The target is a YHS domain protein from Pseudomonadota: MKFKQFLVRITAALVLFSGAASASDYSTIALAVGGYDLVSYHKGSGPTSGNGHNLANHKGNIYAFSNAKNKSAFESNPEKYLPAYGGFCAYGASLGKKFYGDPTVYKVVDGTLYLNLDKKVQSIWNKDISGNISEANNLWSSIKYVPAAEL

The starting design is a 63-residue minibinder: MSAKERRRREVKQYIMELYLKFQDQSDNVTEEEFHELFDYLVERADELTDEQIFQIVKLFLSQ

Folding the sequences together gives this model.
């Protein structure tokens, strides 16, 4: 790479940084947990997609709900409905690792929502759910604020 | 934690890392087949080297 081309690339990157702080024009609102209604996970029929009319902001994350009743239930007690381990794979958490948690690969155990990376990993987790939960709970405080790449 | 328990955890972590590394090939393997592979390797964690585990996982996922 010629030195002048290097300087041009750095200058362009600086201009892009100055524009990156602008608010979205409403087209790119990222929904937590894939936009699935967190209350609906507990209803036996499986999760339903939330909608844009029933949104809640909780600690900077946007959650969508199927209806106003579920939104209100979440807002009244968010910790009851939030997935364990920040929504990371519950099996990964039992190993001290942060892997993706698929919003469609889940289980509710004793009123708490757990996600897994995929169905294959969930089958491993299912072999000893109580032991995996216990180990993940023991480890979570030490890894909660550690980036996944550093684990 | 005993040395055996530590090695079992390390093997589980390594299998998961390899699984994610070869994730685009994981559709070749059923849930039951992956479960059996996982159990086989973990049960033999103190008998297998990381290189042997790598080769077994790679061959299995590359069916």
């Amino acid at each position: 790479m010629k030195f002048k081309q290097f300087l041009v690339r750095i200058t362009a990157a600086l201009v892009l940084f100055s524009g990156a702080a602008s608010a979205s024009d409403y087209s790119t609102i990222a929904l937590a947990v894939g936009g699935y209604d967190l209350v609906s996970y507990h209803k036996g029929s499986g999760p339903t997609s939330g909608n844009g009319h029933n949104l809640a902001n909780h600690k900077g994350n946007i959650y969508a709900f199927s209806n106003a009743k579920n939104k209100s239930a979440f807002e009244s007690n968010p910790e009851k409905y939030l997935p364990a381990y920040g929504g990371f794979c519950a099996y990964g958490a039992s190993l001290g690792k942060k892997f993706y948690g698929d919003p469609t690969v889940y289980k509710v155990v004793d009123g708490t929502l757990y996600l897994n990376l995929d169905k294959k990993v969930q089958s491993i987790w299912n072999k000893d759910i109580s032991g995996n939960i216990s180990e993940a709970n023991n480890l979570w405080s030490s890894i909660k604020y550690v980036p996944a790449a550093e684990l | 934690m005993s040395a055996k328990e530590r090695r079992r955890r390390e093997v589980k972590q390594y299998i998961m890392e390899l699984y994610l590394k070869f994730q685009d090939q994981s559709d070749n393997v059923t849930e039951e087949e992956f479960h059996e592979l996982f159990d086989y390797l973990v049960e033999r964690a103190d008998e297998l080297t990381d290189e042997q585990i790598f080769q077994i996982v790679k061959l299995f996922l590359s069916q």

The site on the target combines a hydrophobic patch (Y91, L95, F99, L117, V121 and I124) with a charged rim (K97, D118, K119, K120, K127 and E135). The binder meets it with its first two helices and the loop between them. All structures and binding outcomes here are computational estimates, and none has been measured. Each variant is built on the current lead, initially the starting design, and compared with it.

The first variant combines E31Y and F34Y in the binder's second helix. E31 lies against the target's K119 and K120, and F34 against K120 and I124. Introducing the two tyrosines decreases predicted affinity. No reliable bound structure emerges, so whether the trouble is bulk at 31 or a hydroxyl at 34 stays open.

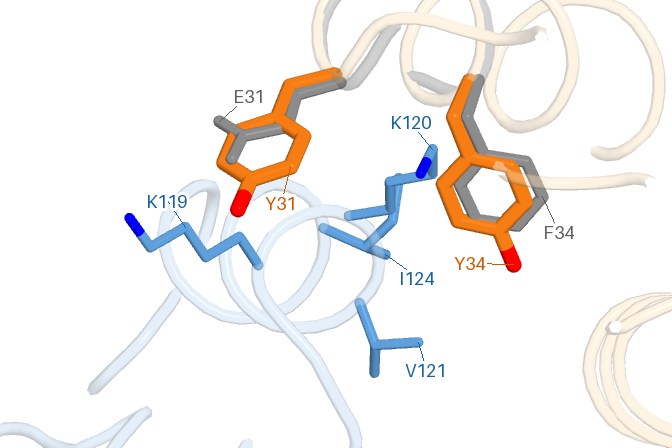
E31Y and F34Y overlaid on the earlier pose near K119, K120 and I124, with old side chains gray, new ones orange and target residues blue. Throughout, dashed lines are the polar contacts of just the one model drawn; the discussion ignores those that don't recur across predictions.

Next come V29L and F38R. The loop residue V29 hydrogen-bonds through its backbone to the target's K120, while F38 rests on the target's Y91 and I124. With these substitutions, the modelled interaction is severely undermined, and the binder's placement becomes uncertain. A charged arginine on a hydrophobic patch is the likelier cause, though the pair cannot be separated.

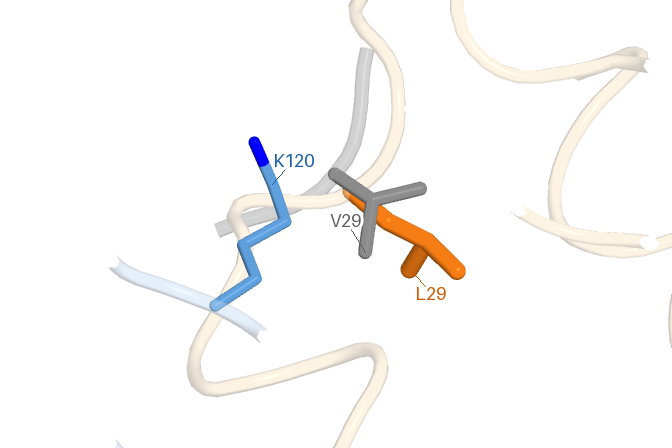
V29L beside the target's K120, overlaid on the earlier pose.

R9L replaces a first-helix arginine that forms a salt bridge with the target's E135. The variant's predicted affinity comes out far behind the current lead's. No dependable pose is found. Leucine cannot pair with a carboxylate, which suggests that the bridge helps anchor the binder.

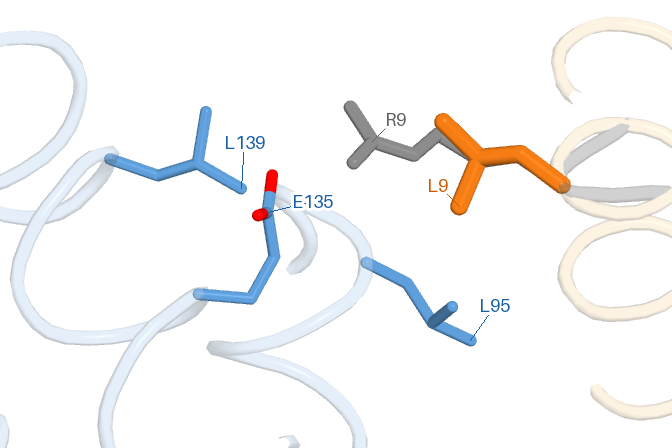
R9L overlaid on the earlier pose, near the target's L95, E135 and L139.

R9N changes the same bridging arginine, together with S26E in the loop, where the serine backbone hydrogen-bonds to the target's K120. The computed result is weaker binding. N9 makes no lasting contact, and E26 sits near the target's negatively charged D118. The lost bridge and the new repulsion may both contribute.

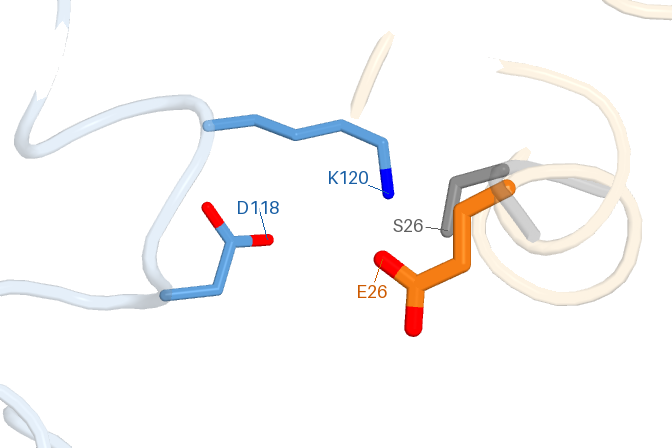
S26E with the target's D118 and K120.

D39E lengthens a second-helix side chain that forms a salt bridge with the target's K127. Introducing it increases predicted affinity, and this variant becomes the current lead. E39 keeps the negative charge but holds no steady contact, so the contacts do not explain the gain. Glutamate's greater preference for helices might.

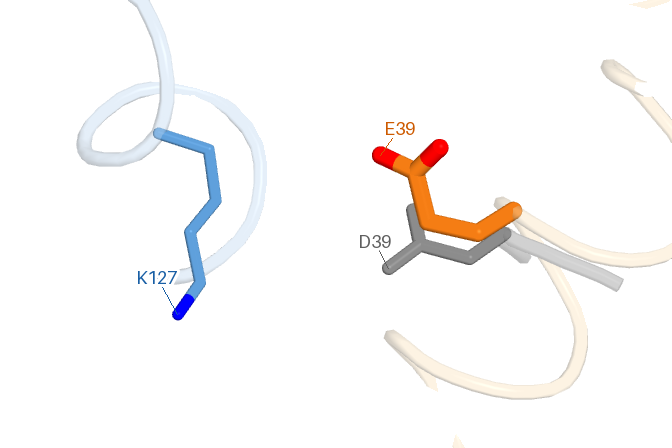
D39E with the target's K127.

M16F arrives with V29Y. The binder's M16 nestles among the target's Y91, F99 and V121, and V29 makes its backbone bond to K120. Together the substitutions undermine the predicted interaction. The binder shifts, with F16 leaving Y91 and touching L95, F99, L117 and V121, while Y29 keeps the bond and leans on K120. A rigid ring may fit less well than flexible methionine, although the tyrosine could share responsibility.

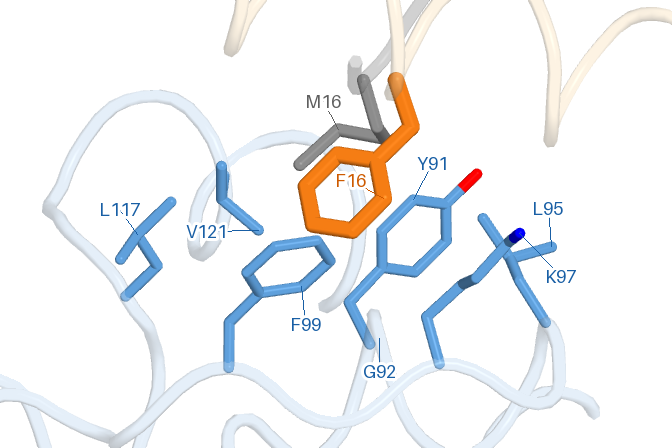
M16F among the target's Y91, L95, F99, L117 and V121.

E31Q removes the charge from the binder glutamate lying against the target's K119 and K120. Its computed affinity falls behind the current lead's. Q31 still touches both lysines and also reaches S123, so the loss probably reflects weaker electrostatic attraction.

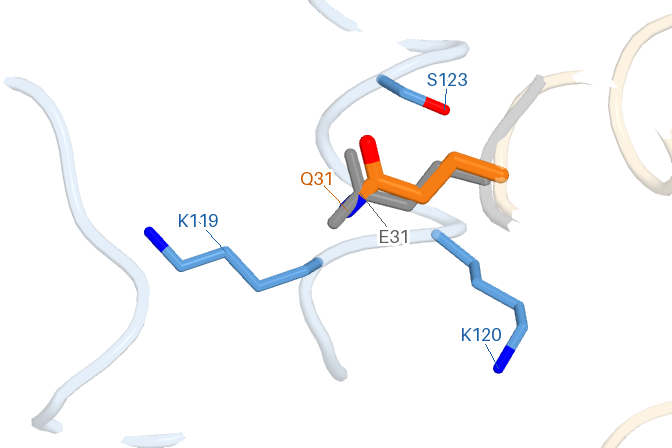
E31Q with the target's K119, K120 and S123.

V29I enlarges the loop valine whose backbone binds the target's K120. The prediction is essentially unaltered binding, and the lead keeps valine. I29 preserves the bond and adds packing against K120, suggesting that the backbone matters more here than extra side-chain contact.

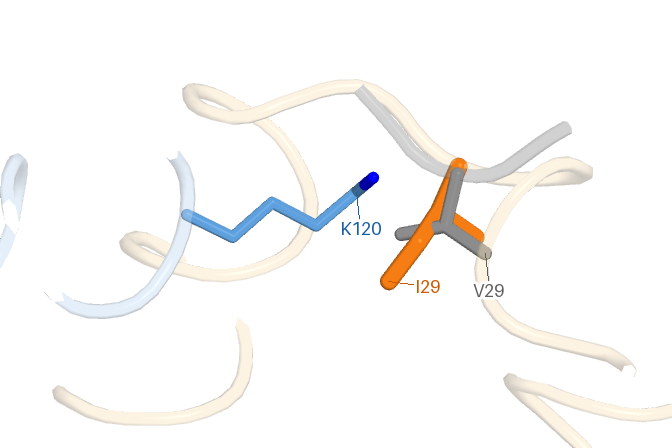
V29I beside the target's K120, with the old binder overlaid on the new pose.

Y19H is paired with F60V. The binder's Y19 hydrogen-bonds to the target's D118 and packs against L117, D118, K120 and V121, while F60, in the third helix, has no stable target contact. Introducing both greatly increases predicted affinity, making this the current lead. H19 keeps the hydrogen bond and touches only D118 and K120, and V60 stays off the interface. A smaller polar ring may suit this charged edge, but V60 could also act through the binder's fold.

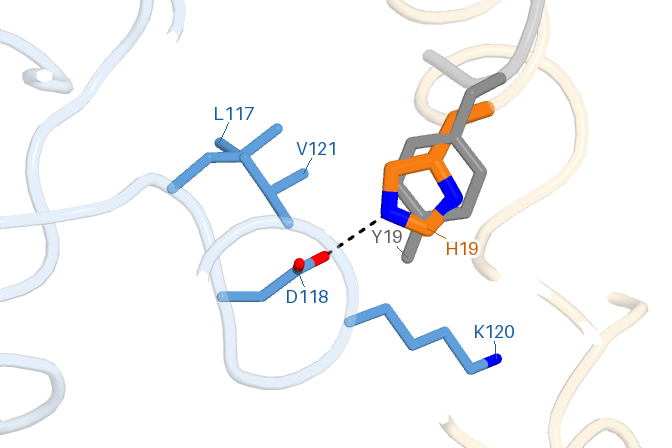
Y19H with the target's L117, D118, K120 and V121.

V29I is now tested on this lead, where the valine still bonds to the target's K120. The modelled interaction is largely undisturbed, and the substitution is not kept. I29 makes the same backbone bond, which presumably accounts for the tolerance.

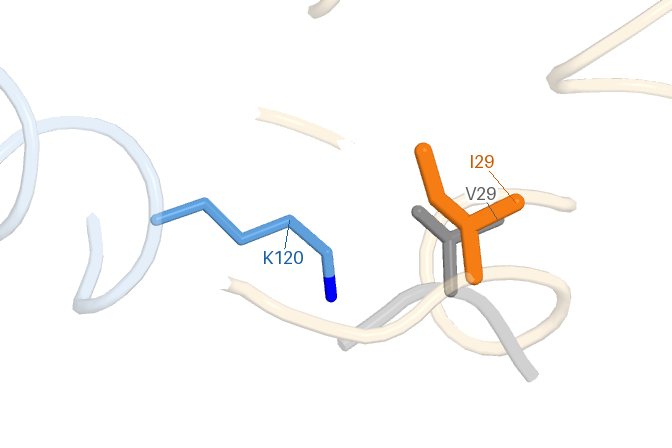
V29I with the target's K120.

The next variant combines Q23E with V29I. In the current lead, the binder's Q23 hydrogen-bonds to the target's D118, and V29 to K120. Predicted affinity comes out behind the lead's. I29 retains its bond, but E23 loses steady contact. Since V29I alone makes little difference, the likely cause is swapping a hydrogen-bond donor for an acid near an aspartate.

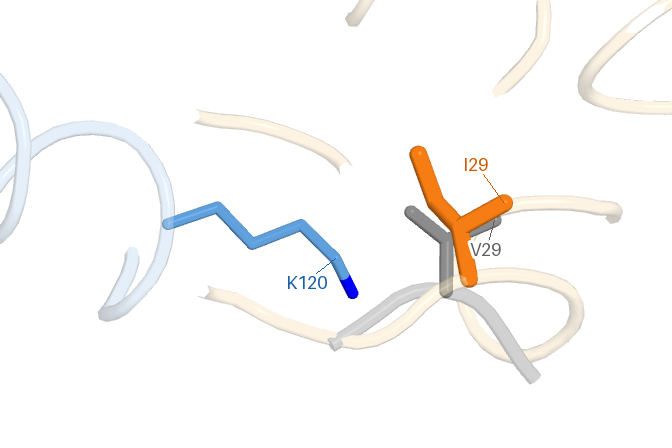
V29I, from the variant that also carries Q23E, with the target's K120.

F38L trims the binder's aromatic contact with the target's Y91 and I124. Binding is computed to be much weaker, and no trustworthy pose remains. Leucine is hydrophobic too, so this spot appears to need the size or flat face of the ring.

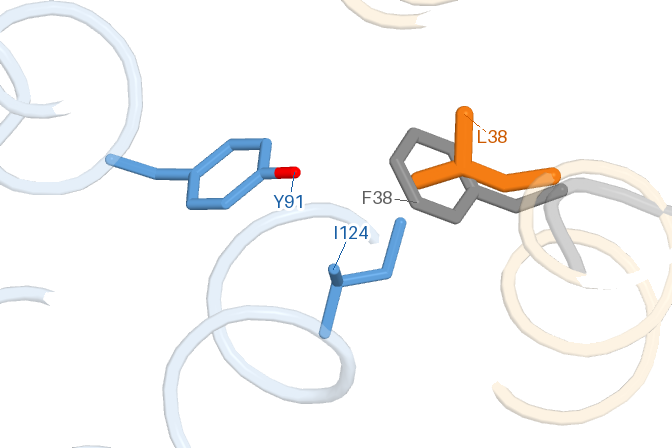
F38L overlaid on the earlier pose, with the target's Y91 and I124.

E17P and E31I replace a glutamate in each contacting helix. E17 forms a salt bridge with the target's K97 and touches F99, while E31 lies against K119 and K120. Introducing them sharply decreases predicted affinity. The pose moves: P17 retains only F99, I31 merely grazes K119, K120 and S123, and the binder's H19 stops packing against K120. Both lost charges probably matter, and proline may also distort the first helix.

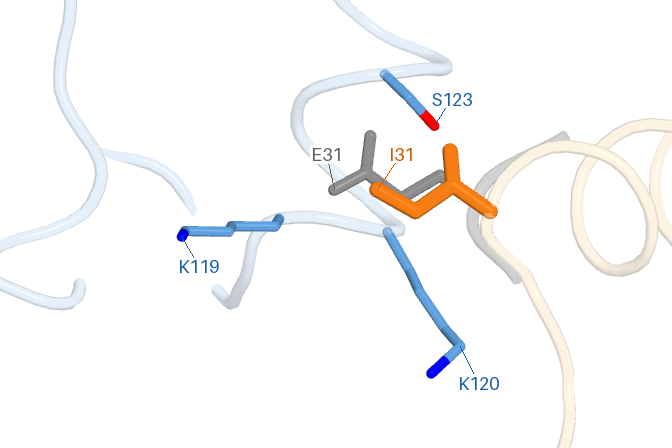
E31I with the target's K119, K120 and S123.

M16I and V29I alter the methionine touching the target's Y91, F99 and V121 and the valine bonded to K120. The modelled interaction is undermined. I29 keeps its bond, while the shorter, branched I16 touches F99 and V121 but misses Y91. That lost reach may be the cost in this design, given that V29I alone is about neutral.

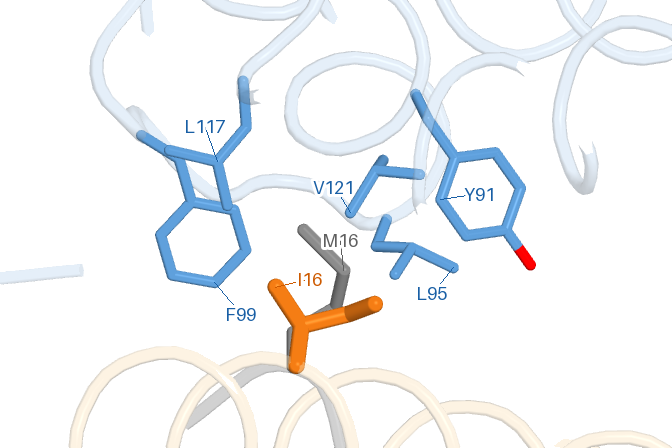
M16I among the target's Y91, L95, F99, L117 and V121.

L20A shrinks a first-helix leucine that covers the target's F99 and L117. Its predicted affinity trails the current lead's. A20 reaches only F99, and although the binder's V29 now packs against K120, that apparently cannot make up for the lost hydrophobic cover.

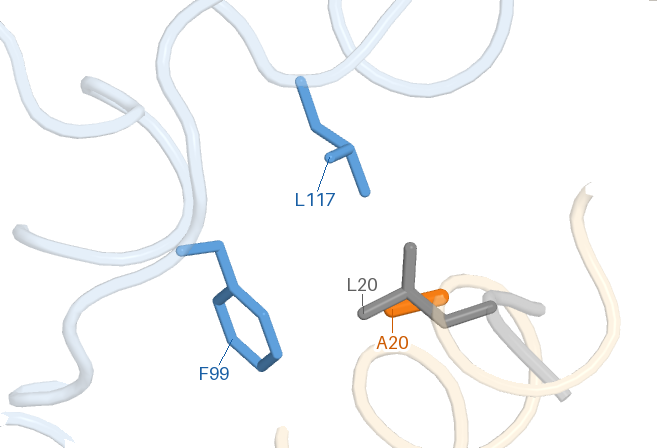
L20A with the target's F99 and L117.

V29D and F38L change the loop residue bonded to the target's K120 and the ring resting on Y91 and I124. The calculation gives far weaker binding, with no convincing pose. F38L does this by itself, so little can be learned about D29.

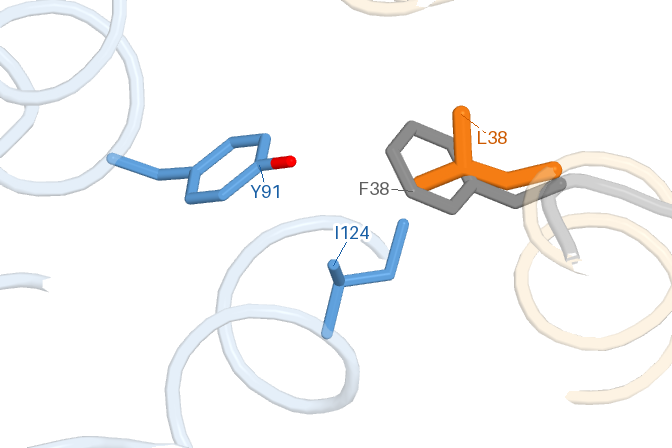
F38L overlaid on the earlier pose near the target's Y91 and I124, from the variant with V29D.

L20I comes with H35V. The binder's L20 sits on the target's F99 and L117, and H35 on I124 and K127. Introducing the pair increases predicted affinity, and the variant becomes the current lead. I20 keeps leucine's contacts, while V35 touches S123 and I124. The binder's E31 also gains a hydrogen bond to S123, and E39 a salt bridge with K127. A compact valine may let the second helix settle more closely, though neither substitution is tested alone.

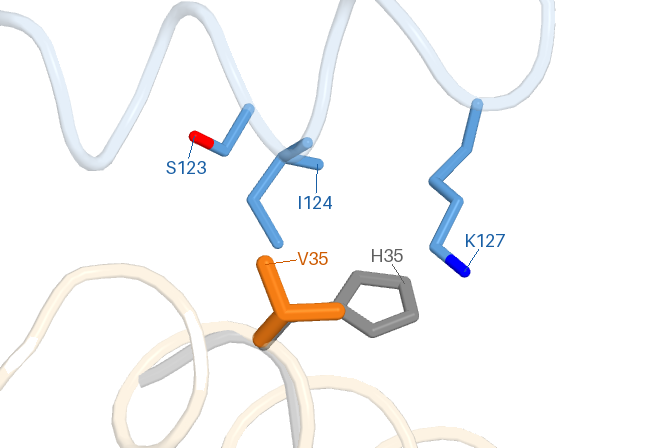
H35V with the target's S123, I124 and K127.

M16I is then combined with S62M. M16 still touches the target's Y91, F99 and V121, while the third helix's S62 has no consistent contact. The predicted interaction is about the same, and the lead stands. I16 again misses Y91, M62 stays off the interface, and the binder's R9 gains packing against L95. That contact or the changed background may offset the loss, so methionine does not appear essential.

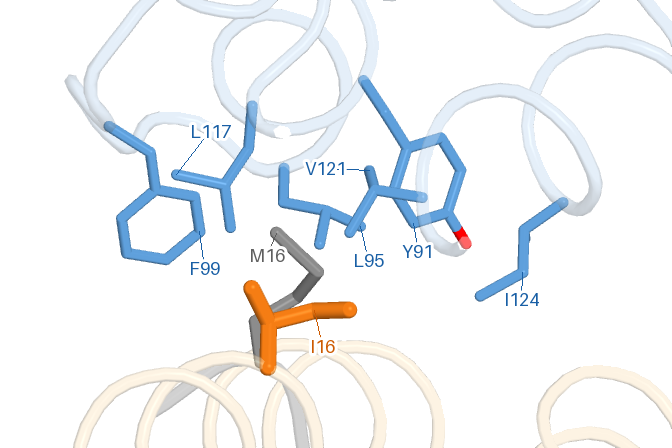
M16I with the target's Y91, F99, V121 and nearby hydrophobic residues.

The best design overall carries Y19H, L20I, H35V, D39E and F60V. It has a confidently modelled interface and is predicted to bind far better than the starting design: MSAKERRRREVKQYIMELHIKFQDQSDNVTEEEFVELFEYLVERADELTDEQIFQIVKLVLSQ

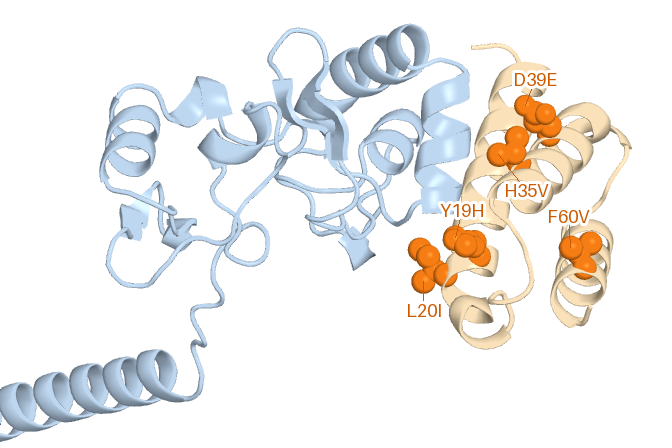
The final complex, with the target pale blue, the binder pale orange and the side chains that differ from the start as orange spheres.

For this target, the predictions favor a well-covered hydrophobic patch. That means phenylalanine at binder position 38 against Y91 and I124, methionine at 16 as the safest choice, and leucine or isoleucine at 20 over F99 and L117. The best design also keeps F34 and places a compact valine at 35, both against I124.

Around the rim, they favor complementary charges: the binder's R9 facing E135, E17 facing K97, E31 beside K119 and K120, and E39 near K127. The target's D118 suits hydrogen-bond donors such as H19 and Q23, while K120 engages the loop backbone at 26 and 29, with valine or isoleucine equally acceptable at 29. They disfavor acids near D118, losing the charge at 9 or 31, smaller side chains at 20 or 38, and probably proline within the first helix.